How does a small helical protein hold on to a surface where greasy side chains lie among charged ones? It has to cover the hydrophobic groups without stranding the charges away from water or a partner. That is the problem posed by this site on the TIR domain of human interleukin-1 receptor-like 2.

Here is the target: KLYDAYVLYPKPHKESQRHAVDALVLNILPEVLERQCGYKLFIFGRDEFPGQAVANVIDENVKLCRRLIVIVVPESLGFGLLKNLSEEQIAVYSALIQDGMKVILIELEKIEDYTVMPESIQYIKQKHGAIRWHGDFTEQSQCMKTKFWKTVRYHM

And here is the starting minibinder, 67 residues long: HRRRKFRHLSRRARRRLIRRLIRQLLRTMQKLDKLIRRGFSRRDKKKARKLLNIFLRLIQKLQDAEQ

Folding the sequences together gives this model.
């Protein structure tokens, strides 16, 4: 596989959630998983821009990855709530269809009720479980040897 | 390179096309989600691949129609 993981993340309407998601996905994940651990990530929105990709290109890029990393927040504000016509839904379906694809679900905040999530996300939670992010943007949270990152690395 | 296949349509015709595509997308998603709820046997994954290919074509048409 060309990449170790395809990264999907929501675009929440709430500003504080959006800043937290962006910081984790665009700054912390690359620092820890790419720079410190040596994994190669494909990040939707960094390596492929929304709205510019042909639909089948998303499917092809997911096929190049060993894992799917999915970031979720409560209320699912940008991920699968309405329409489910987004490029992210293509990536989720593509990953779930592949044999041997393992999914790493990261909760930025505790999610009390998954029944409001898309069926695909409910399936991921049931089959693969979830890892809760407790960190902040301090230097300690960006150390690959923390409990959170050891758990993520175990599933990689 | 995507082509703008539907730019010649009237506004009314474009809206009708978009509504039809959304209905077809929702139906395709319902079929995929049904397979997911059943736990995705190997046979289900082959059927799901065919449905995903349909979903991909419909998403592309919808994106083209919205431009």
């Amino acid at each position: 596989k060309l990449y170790d993981a395809y990264v999907l993340y929501p675009k929440p309407h709430k500003e504080s959630q959006r800043h937290a998601v962006d910081a984790l996905v665009l700054n912390i994940l690359p620092e820890v998983l790419e720079r410190q651990c040596g994994y190669k990530l494909f990040i939707f929105g960094r390596d492929e821009f929304p709205g510019q990709a042909v639909a089948n290109v998303i499917d092809e890029n997911v096929k190049l990855c060993r894992r799917l990393i999915v970031i979720v927040v409560p209320e699912s504000l940008g991920f699968g709530l309405l329409k489910n016509l987004s490029e992210e839904q293509i990536a989720v379906y593509s990953a779930l269809i592949q044999d041997g694809m393992k999914v790493i679900l990261i909760e930025l905040e505790k999610i009390e009720d998954y029944t409001v999530m898309p069926e695909s996300i409910q399936y991921i939670k049931q089959k693969h479980g979830a890892i809760r992010w407790h960190g902040d943007f301090t230097e300690q949270s960006q150390c690959m040897k923390t409990k959170f990152w050891k758990t993520v690395r175990y599933h990689m | 390179h995507r082509r703008r296949k539907f730019r010649h349509l009237s506004r009314r015709a474009r809206r009708r096309l978009i509504r039809r595509l959304i209905r077809q997308l929702l139906r395709t998603m319902q079929k995929l989600d049904k397979l997911i709820r059943r736990g995705f046997s190997r046979r289900d994954k082959k059927k799901a691949r065919k449905l995903l290919n349909i979903f991909l074509r419909l998403i592309q048409k919808l994106q083209d129609a919205e431009q």

Nobody has measured binding here; every structure and effect comes from a prediction model. Each mutant is compared with the template, meaning the best design so far. Changes are always in the binder, and the residues they touch belong to the target.

We begin with K45W+R49K, in the binder's third helix. Lys45 touches the target's Ile97 and pairs with Asp99, while Arg49 pairs with Asp59. The result is a predicted loss. Tryptophan lies across Ile97, Gln98 and Asp99, the new lysine only grazes Ile97, and both salt bridges disappear. The added bulk may be poor compensation, though we cannot separate the two changes.

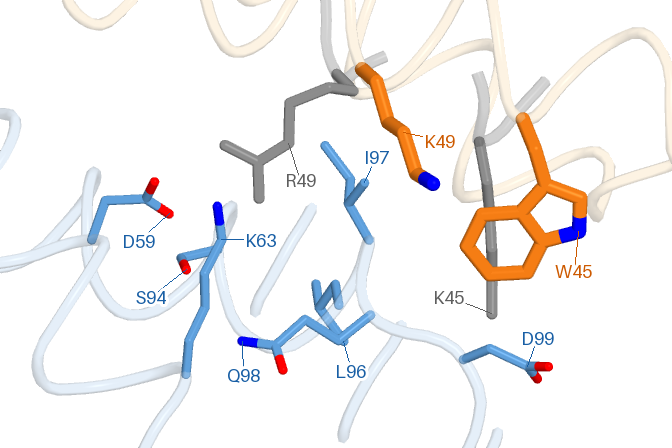
K45W+R49K near the target's Asp59, Ile97 and Asp99, with old side chains gray, new ones orange and target residues blue. Throughout, dashed lines are the polar contacts of just the one model drawn; the description keeps to bonds found in a majority of the models.

Next is A13G+F55L. Ala13 has no steady contact, and Phe55 rests on the target's Ile90 and Tyr93. Predicted binding is slightly stronger, and this becomes the template. Leucine keeps both partners, suggesting that a ring is unnecessary here, and the binder's Phe40 now reaches Tyr123.

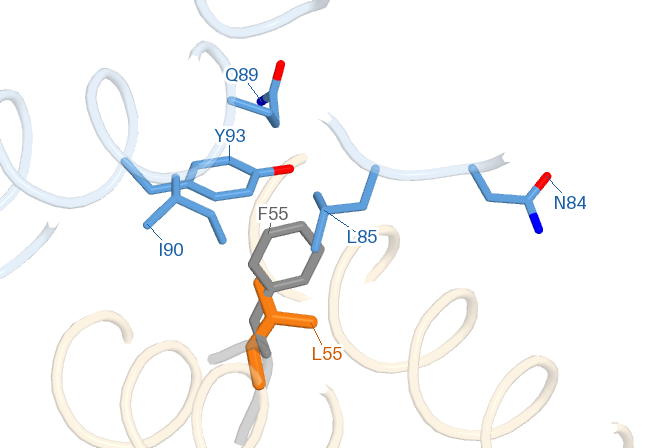
F55L beside the target's Ile90 and Tyr93.

In L32I+K46R+L56I, Leu32 starts against the target's Tyr93, Leu56 against Ala55, Asn56 and Asp59, and Lys46 without a steady partner. We get a predicted gain and carry all three forward. Those contacts persist, while the binder's Leu52 adds Ile90. The isoleucines may fit more snugly, but no single change can take the credit.

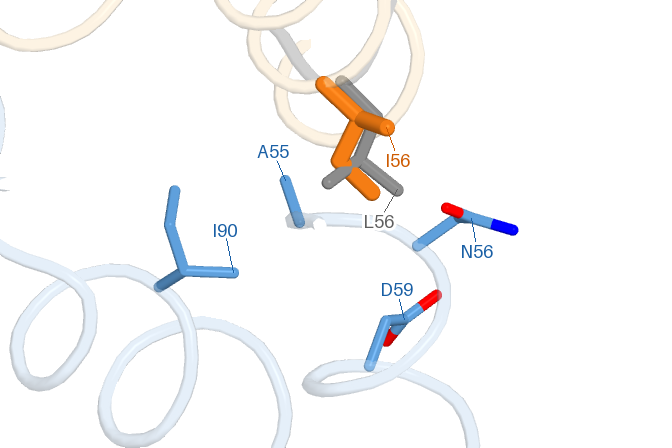
L56I with the target's Ala55, Asn56, Asp59 and Ile90.

Now consider I22L+D33Y+R49W. Ile22 has no steady partner, Asp33 hydrogen-bonds to the target's Tyr93 and touches Glu119, and Arg49 pairs with Asp59. The modelled interaction gets much weaker. All three new side chains find contacts, but the hydrogen bond and salt bridge go, the binder shifts, and its Arg37 leaves Glu119. Perhaps the original arrangement cannot hold both new rings.

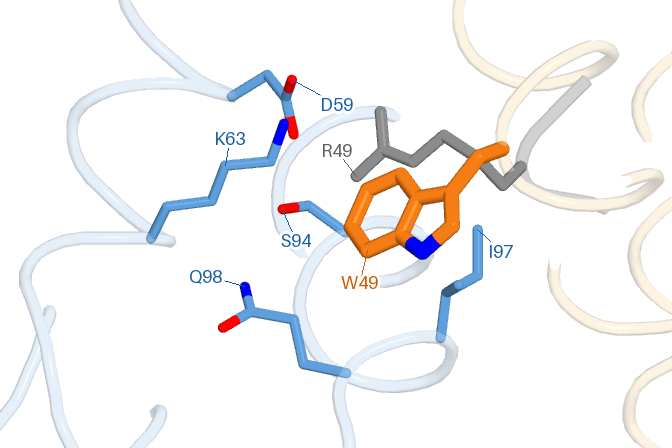
R49W among the target's Asp59, Lys63, Ile97 and Gln98.

What about K45F+I56Y+E66Y? Lys45 meets the target's Ile97 and Asp99, Ile56 meets Ala55, Asn56 and Asp59, and Glu66 brushes Asn84. The predicted loss is large, even though Tyr56 hydrogen-bonds to Asp59 and Tyr66 reaches Lys83. The bridge to Asp99 is gone, and the binder's Phe40 leaves Leu96 and Ile97, so the rings may disturb neighboring packing.

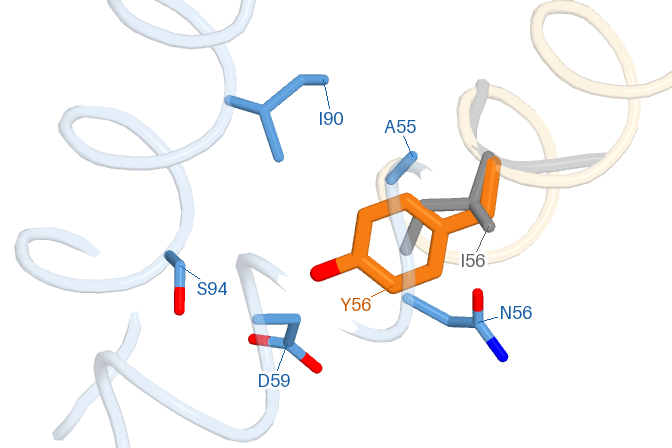
I56Y near the target's Ala55, Asn56 and Asp59.

I56F+I59R+E66W replaces that same Ile56 and Glu66, along with Ile59, which lies against the target's Ala55 and Ile90. Predicted binding is weaker. Phe56 and Arg59 both touch Ile90, while the binder's Leu52 and Leu55 lose it, and Trp66 finds no steady partner. The larger side chains plausibly crowd those leucines away.

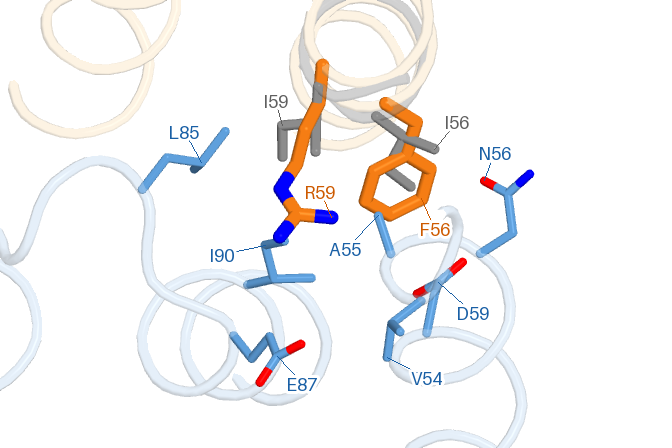
I56F+I59R around the target's Ala55, Asp59, Leu85 and Ile90.

With R4H+Q60N, we replace Arg4, which has no steady contact, and Gln60, which skims the target's Val54. The prediction hardly moves, and the template stays. Asn60 only brushes Ala53 and Ala55, so both positions seem peripheral.

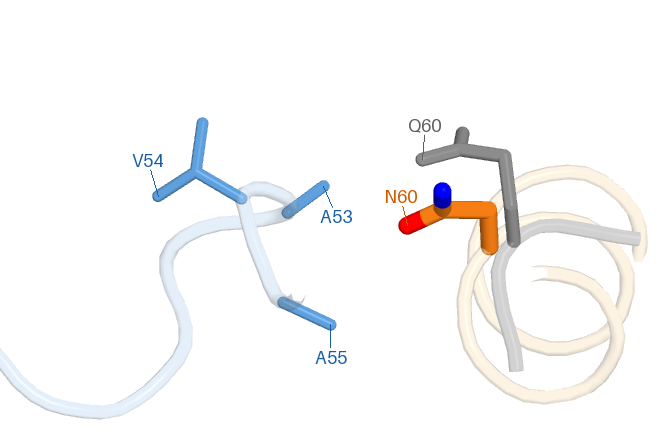
Q60N beside the target's Ala53, Val54 and Ala55.

Take L25I+R37K+I59V+Q63E. Leu25 touches the target's Leu85, Arg37 pairs with Glu119, Ile59 meets Ala55 and Ile90, and Gln63 grazes Val54. The predicted effect is slightly positive, giving us a new template. Ile25 now meets Leu82, Lys37 touches Glu119 without a salt bridge, and Val59 keeps both partners. Glu63 pairs with Lys83, which may help, although it also sits near the like-charged Glu87.

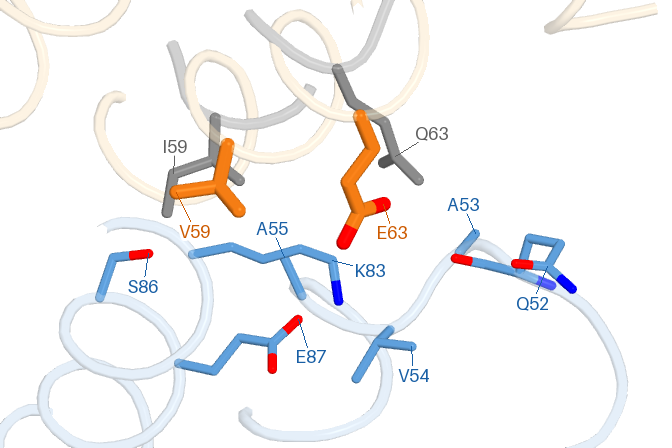
I59V+Q63E near the target's Ala55, Lys83 and Glu87.

In L17E+D33E+K37R+Q60N, Leu17 has no steady contact, Asp33 bonds to the target's Tyr93, both Asp33 and Lys37 touch Glu119, and Gln60 skims the surface around Ala55. Predicted binding is about the same. Glu33 hydrogen-bonds to Gln89, Tyr93, Ser120 and the Glu119 backbone, and Arg37 regains its bridge. The binder's Glu63 loses its own bridge, however, which may offset these additions.

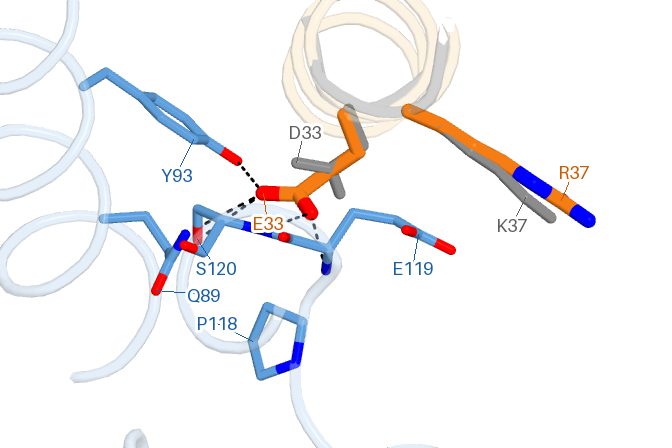
D33E+K37R with the target's Gln89, Tyr93, Glu119 and Ser120.

K37A+R42Q removes two positive charges: Lys37, against the target's Glu119, and Arg42, which in this template pairs with Asp99. The predicted effect is neutral. Alanine scarcely reaches Glu119, while glutamine hydrogen-bonds to Asp99. Neither charge seems essential.

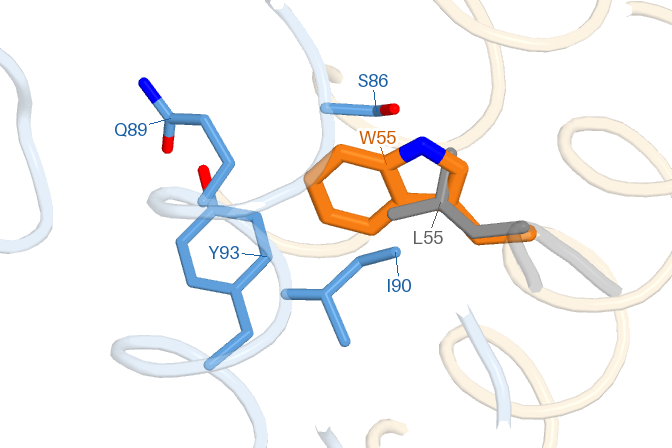
L55W among the target's Ser86, Gln89, Ile90 and Tyr93.

That pair of charge changes follows I32Y+L55W in the series, and both mutants are built on the same template. In I32Y+L55W, both old residues touch the target's Tyr93, and Leu55 also touches Ile90. This mutant is expected to reduce affinity. Tyr32 adds Ile97 and a hydrogen bond to the Tyr93 backbone, but Trp55 trades Ile90 for Gln89, and the binder's Ile22 and Ile25 leave Leu82. Two large rings around Tyr93 may be too many.

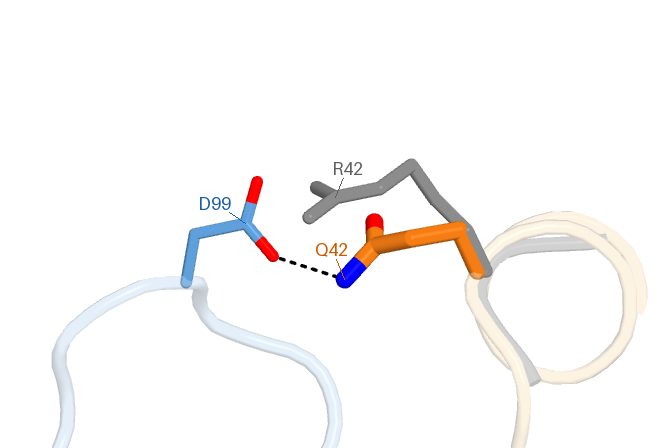
R42Q beside the target's Asp99.

K37A+Q60N again replaces the lysine beside the target's Glu119, now with the glutamine that skims Ala53, Ala55 and Asn56. The modelled interaction holds steady. Asn60 hydrogen-bonds to the Ala55 backbone, perhaps balancing the loss of the binder's Ile25 contact and Glu63 bridge.

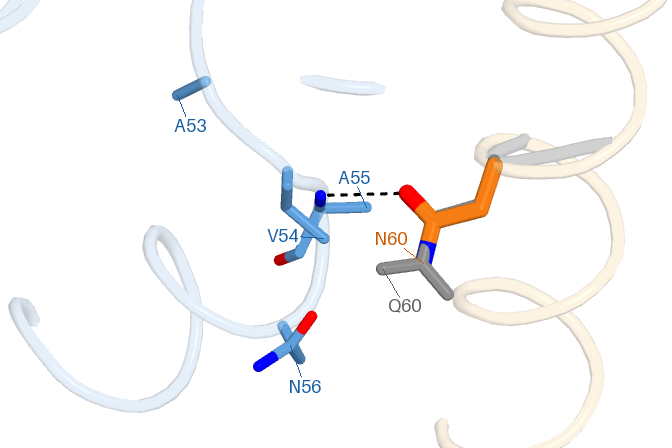
Q60N near the target's Ala53, Val54, Ala55 and Asn56.

Of the residues replaced in L17A+I22E+R27E+K47E, only Ile22 steadily touches the target, at Leu82. There is no clear predicted gain or loss. Glu22 still meets Leu82, and the others remain without partners, which probably explains why so large a shift in charge is tolerated.

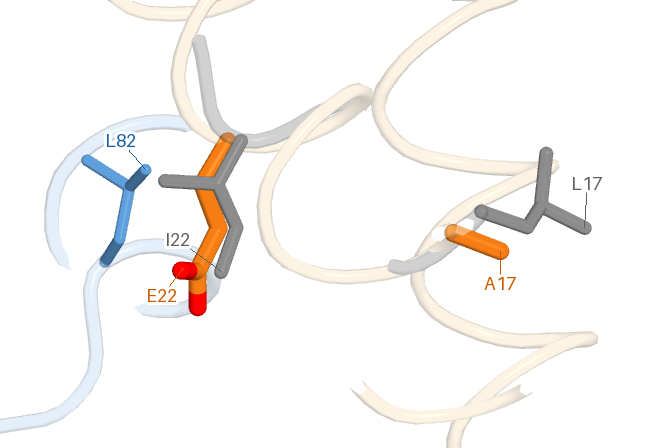
I22E+L17A with the target's Leu82.

Now comes I32Y+R49W. Ile32 rests on the target's Tyr93, while Arg49 pairs with Asp59, touches Ile97 and lies near Lys63. Predicted binding is essentially unchanged. Tyr32 again bonds to the Tyr93 backbone, and both rings touch Ile97. Losing arginine removes a repulsion along with a salt bridge, which may even out. This also points to Trp55 as the likelier problem in I32Y+L55W.

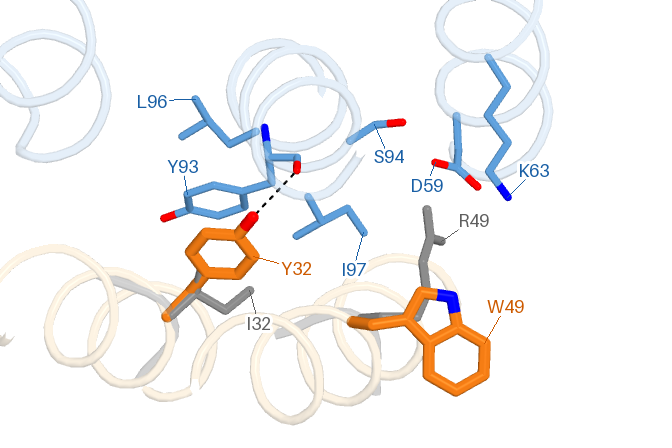
I32Y+R49W near the target's Asp59, Lys63, Tyr93 and Ile97.

I22F+M29W+R49W replaces that arginine again, plus Ile22, on the target's Leu82, and Met29, on Ser86 and Gln89 with a backbone hydrogen bond to Tyr93. Here the predicted effect is negative. Phe22 keeps Leu82, and Trp29 spreads over Leu82, Leu85, Gln89 and Tyr93, but the binder's Phe40 and Lys45 lose Ile97. Since R49W is tolerated in the previous mutant, bulk at 22 or 29 is the more likely cause.

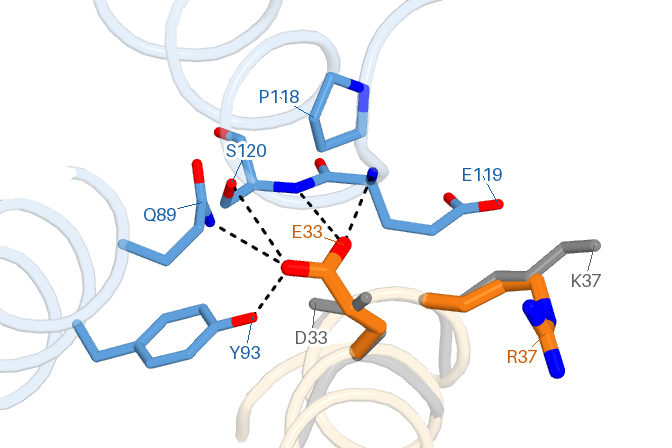
D33E+K37R beside the target's Gln89, Tyr93, Glu119 and Ser120.

Between those two Trp49 mutants falls D33E+K37R+R42P, on the same template. Asp33 bonds to the target's Tyr93, Lys37 touches Glu119, and Arg42 pairs with Asp99. The modelled interaction is about as strong as before. Glu33 rebuilds its hydrogen-bond network and Arg37 its bridge, while Pro42 has no steady contact. The new polar bonds may do little more than repay the cost of displacing water.

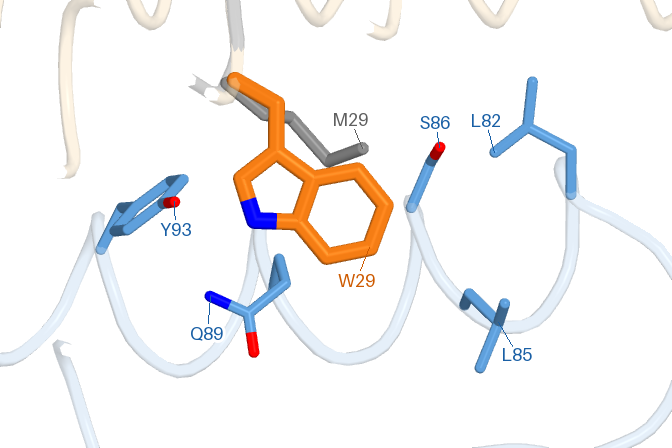
M29W among the target's Leu82, Leu85, Ser86, Gln89 and Tyr93.

In R2F+I32V+K37R+K45L, Arg2 has no steady partner, Ile32 touches the target's Tyr93, Lys37 touches Glu119, and Lys45 lies on Ile97 near Lys127. Expected affinity stays level. Val32 and Leu45 keep the hydrophobic contacts, and Arg37 pairs with Glu119. More favorable charge interactions may compensate as the binder's Phe40, Ala48 and Leu52 lose Ile97.

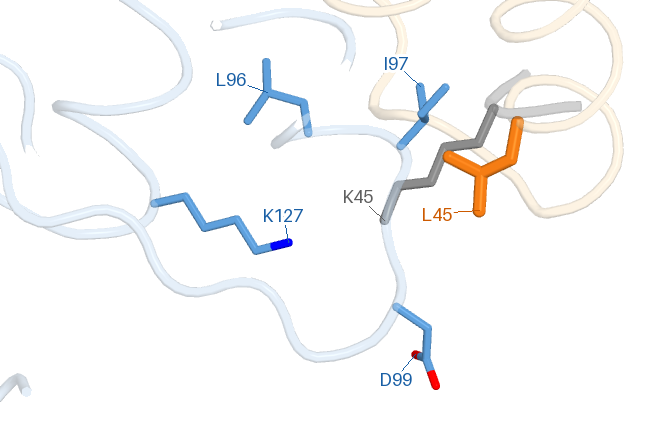
K45L near the target's Leu96, Ile97, Asp99 and Lys127.

Consider I36Q+I56F. Ile36 sits among the target's Tyr93, Ser120 and Tyr123, and Ile56 meets Ala55, Asn56, Asp59 and Ile90. The modelled interaction gets weaker. Gln36 hydrogen-bonds to Ser120 but gives up Tyr93, and Phe56 gives up Ile90. Either loss of hydrophobic contact could be responsible.

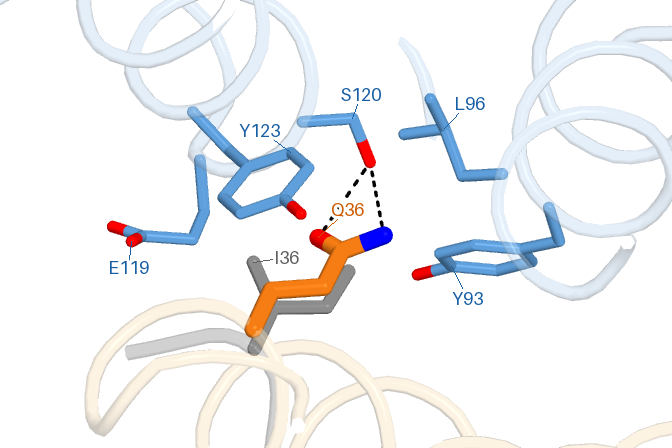
I36Q with the target's Tyr93, Ser120 and Tyr123.

I36S+K37Y+Q60T replaces the same Ile36, along with Lys37 on the target's Glu119 and Gln60 near Ala55. It is expected to reduce affinity. Tyr37 keeps Glu119 and Thr60 grazes Ala55, but Ser36 retains only Ser120, and the binder's Phe40 loses Tyr123. Serine is probably too small and polar to cover the two target tyrosines.

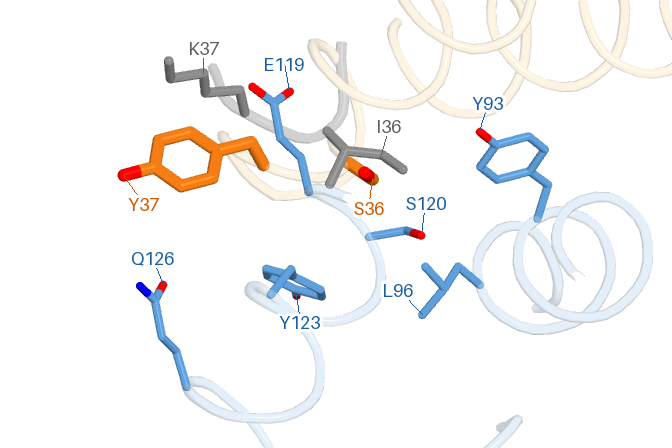
I36S+K37Y near the target's Tyr93, Glu119, Ser120 and Tyr123.

The best design overall therefore combines A13G+F55L, L32I+K46R+L56I and L25I+R37K+I59V+Q63E. Its interface is modelled with confidence, and its predicted binding is much stronger than that of the start.

Here is its sequence: HRRRKFRHLSRRGRRRLIRRLIRQILRTMQKIDKLIKRGFSRRDKRKARKLLNILIRLVQKLEDAEQ

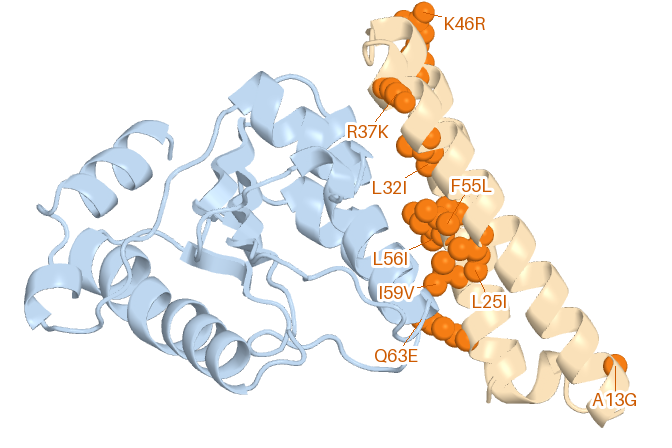
The final complex, with the target pale blue, the binder pale orange and side chains that differ from the start as orange spheres.

So what does this target want? The predictions favor moderately sized hydrophobic side chains over its Ile90, Tyr93 and Ile97. The binder's second helix supplies Ile32 and Ile36, its third supplies Leu52, Leu55, Ile56 and Val59, and Phe40 in the loop between them covers the target's Leu96, Ile97 and Tyr123. Around this core, they favor keeping the binder's Met29, an acid at 33 that bonds to Tyr93, and possibly a glutamate at 63 facing Lys83. Binder positions 37, 42 and 60 are forgiving, and extra polar bonds there bring no clear predicted gain.

Because the changes come in groups, the warnings are inferences: the predictions disfavor aromatic rings at binder position 56, polar residues at 36, and probably large rings at 29, 33 and 45 or tryptophan at 55.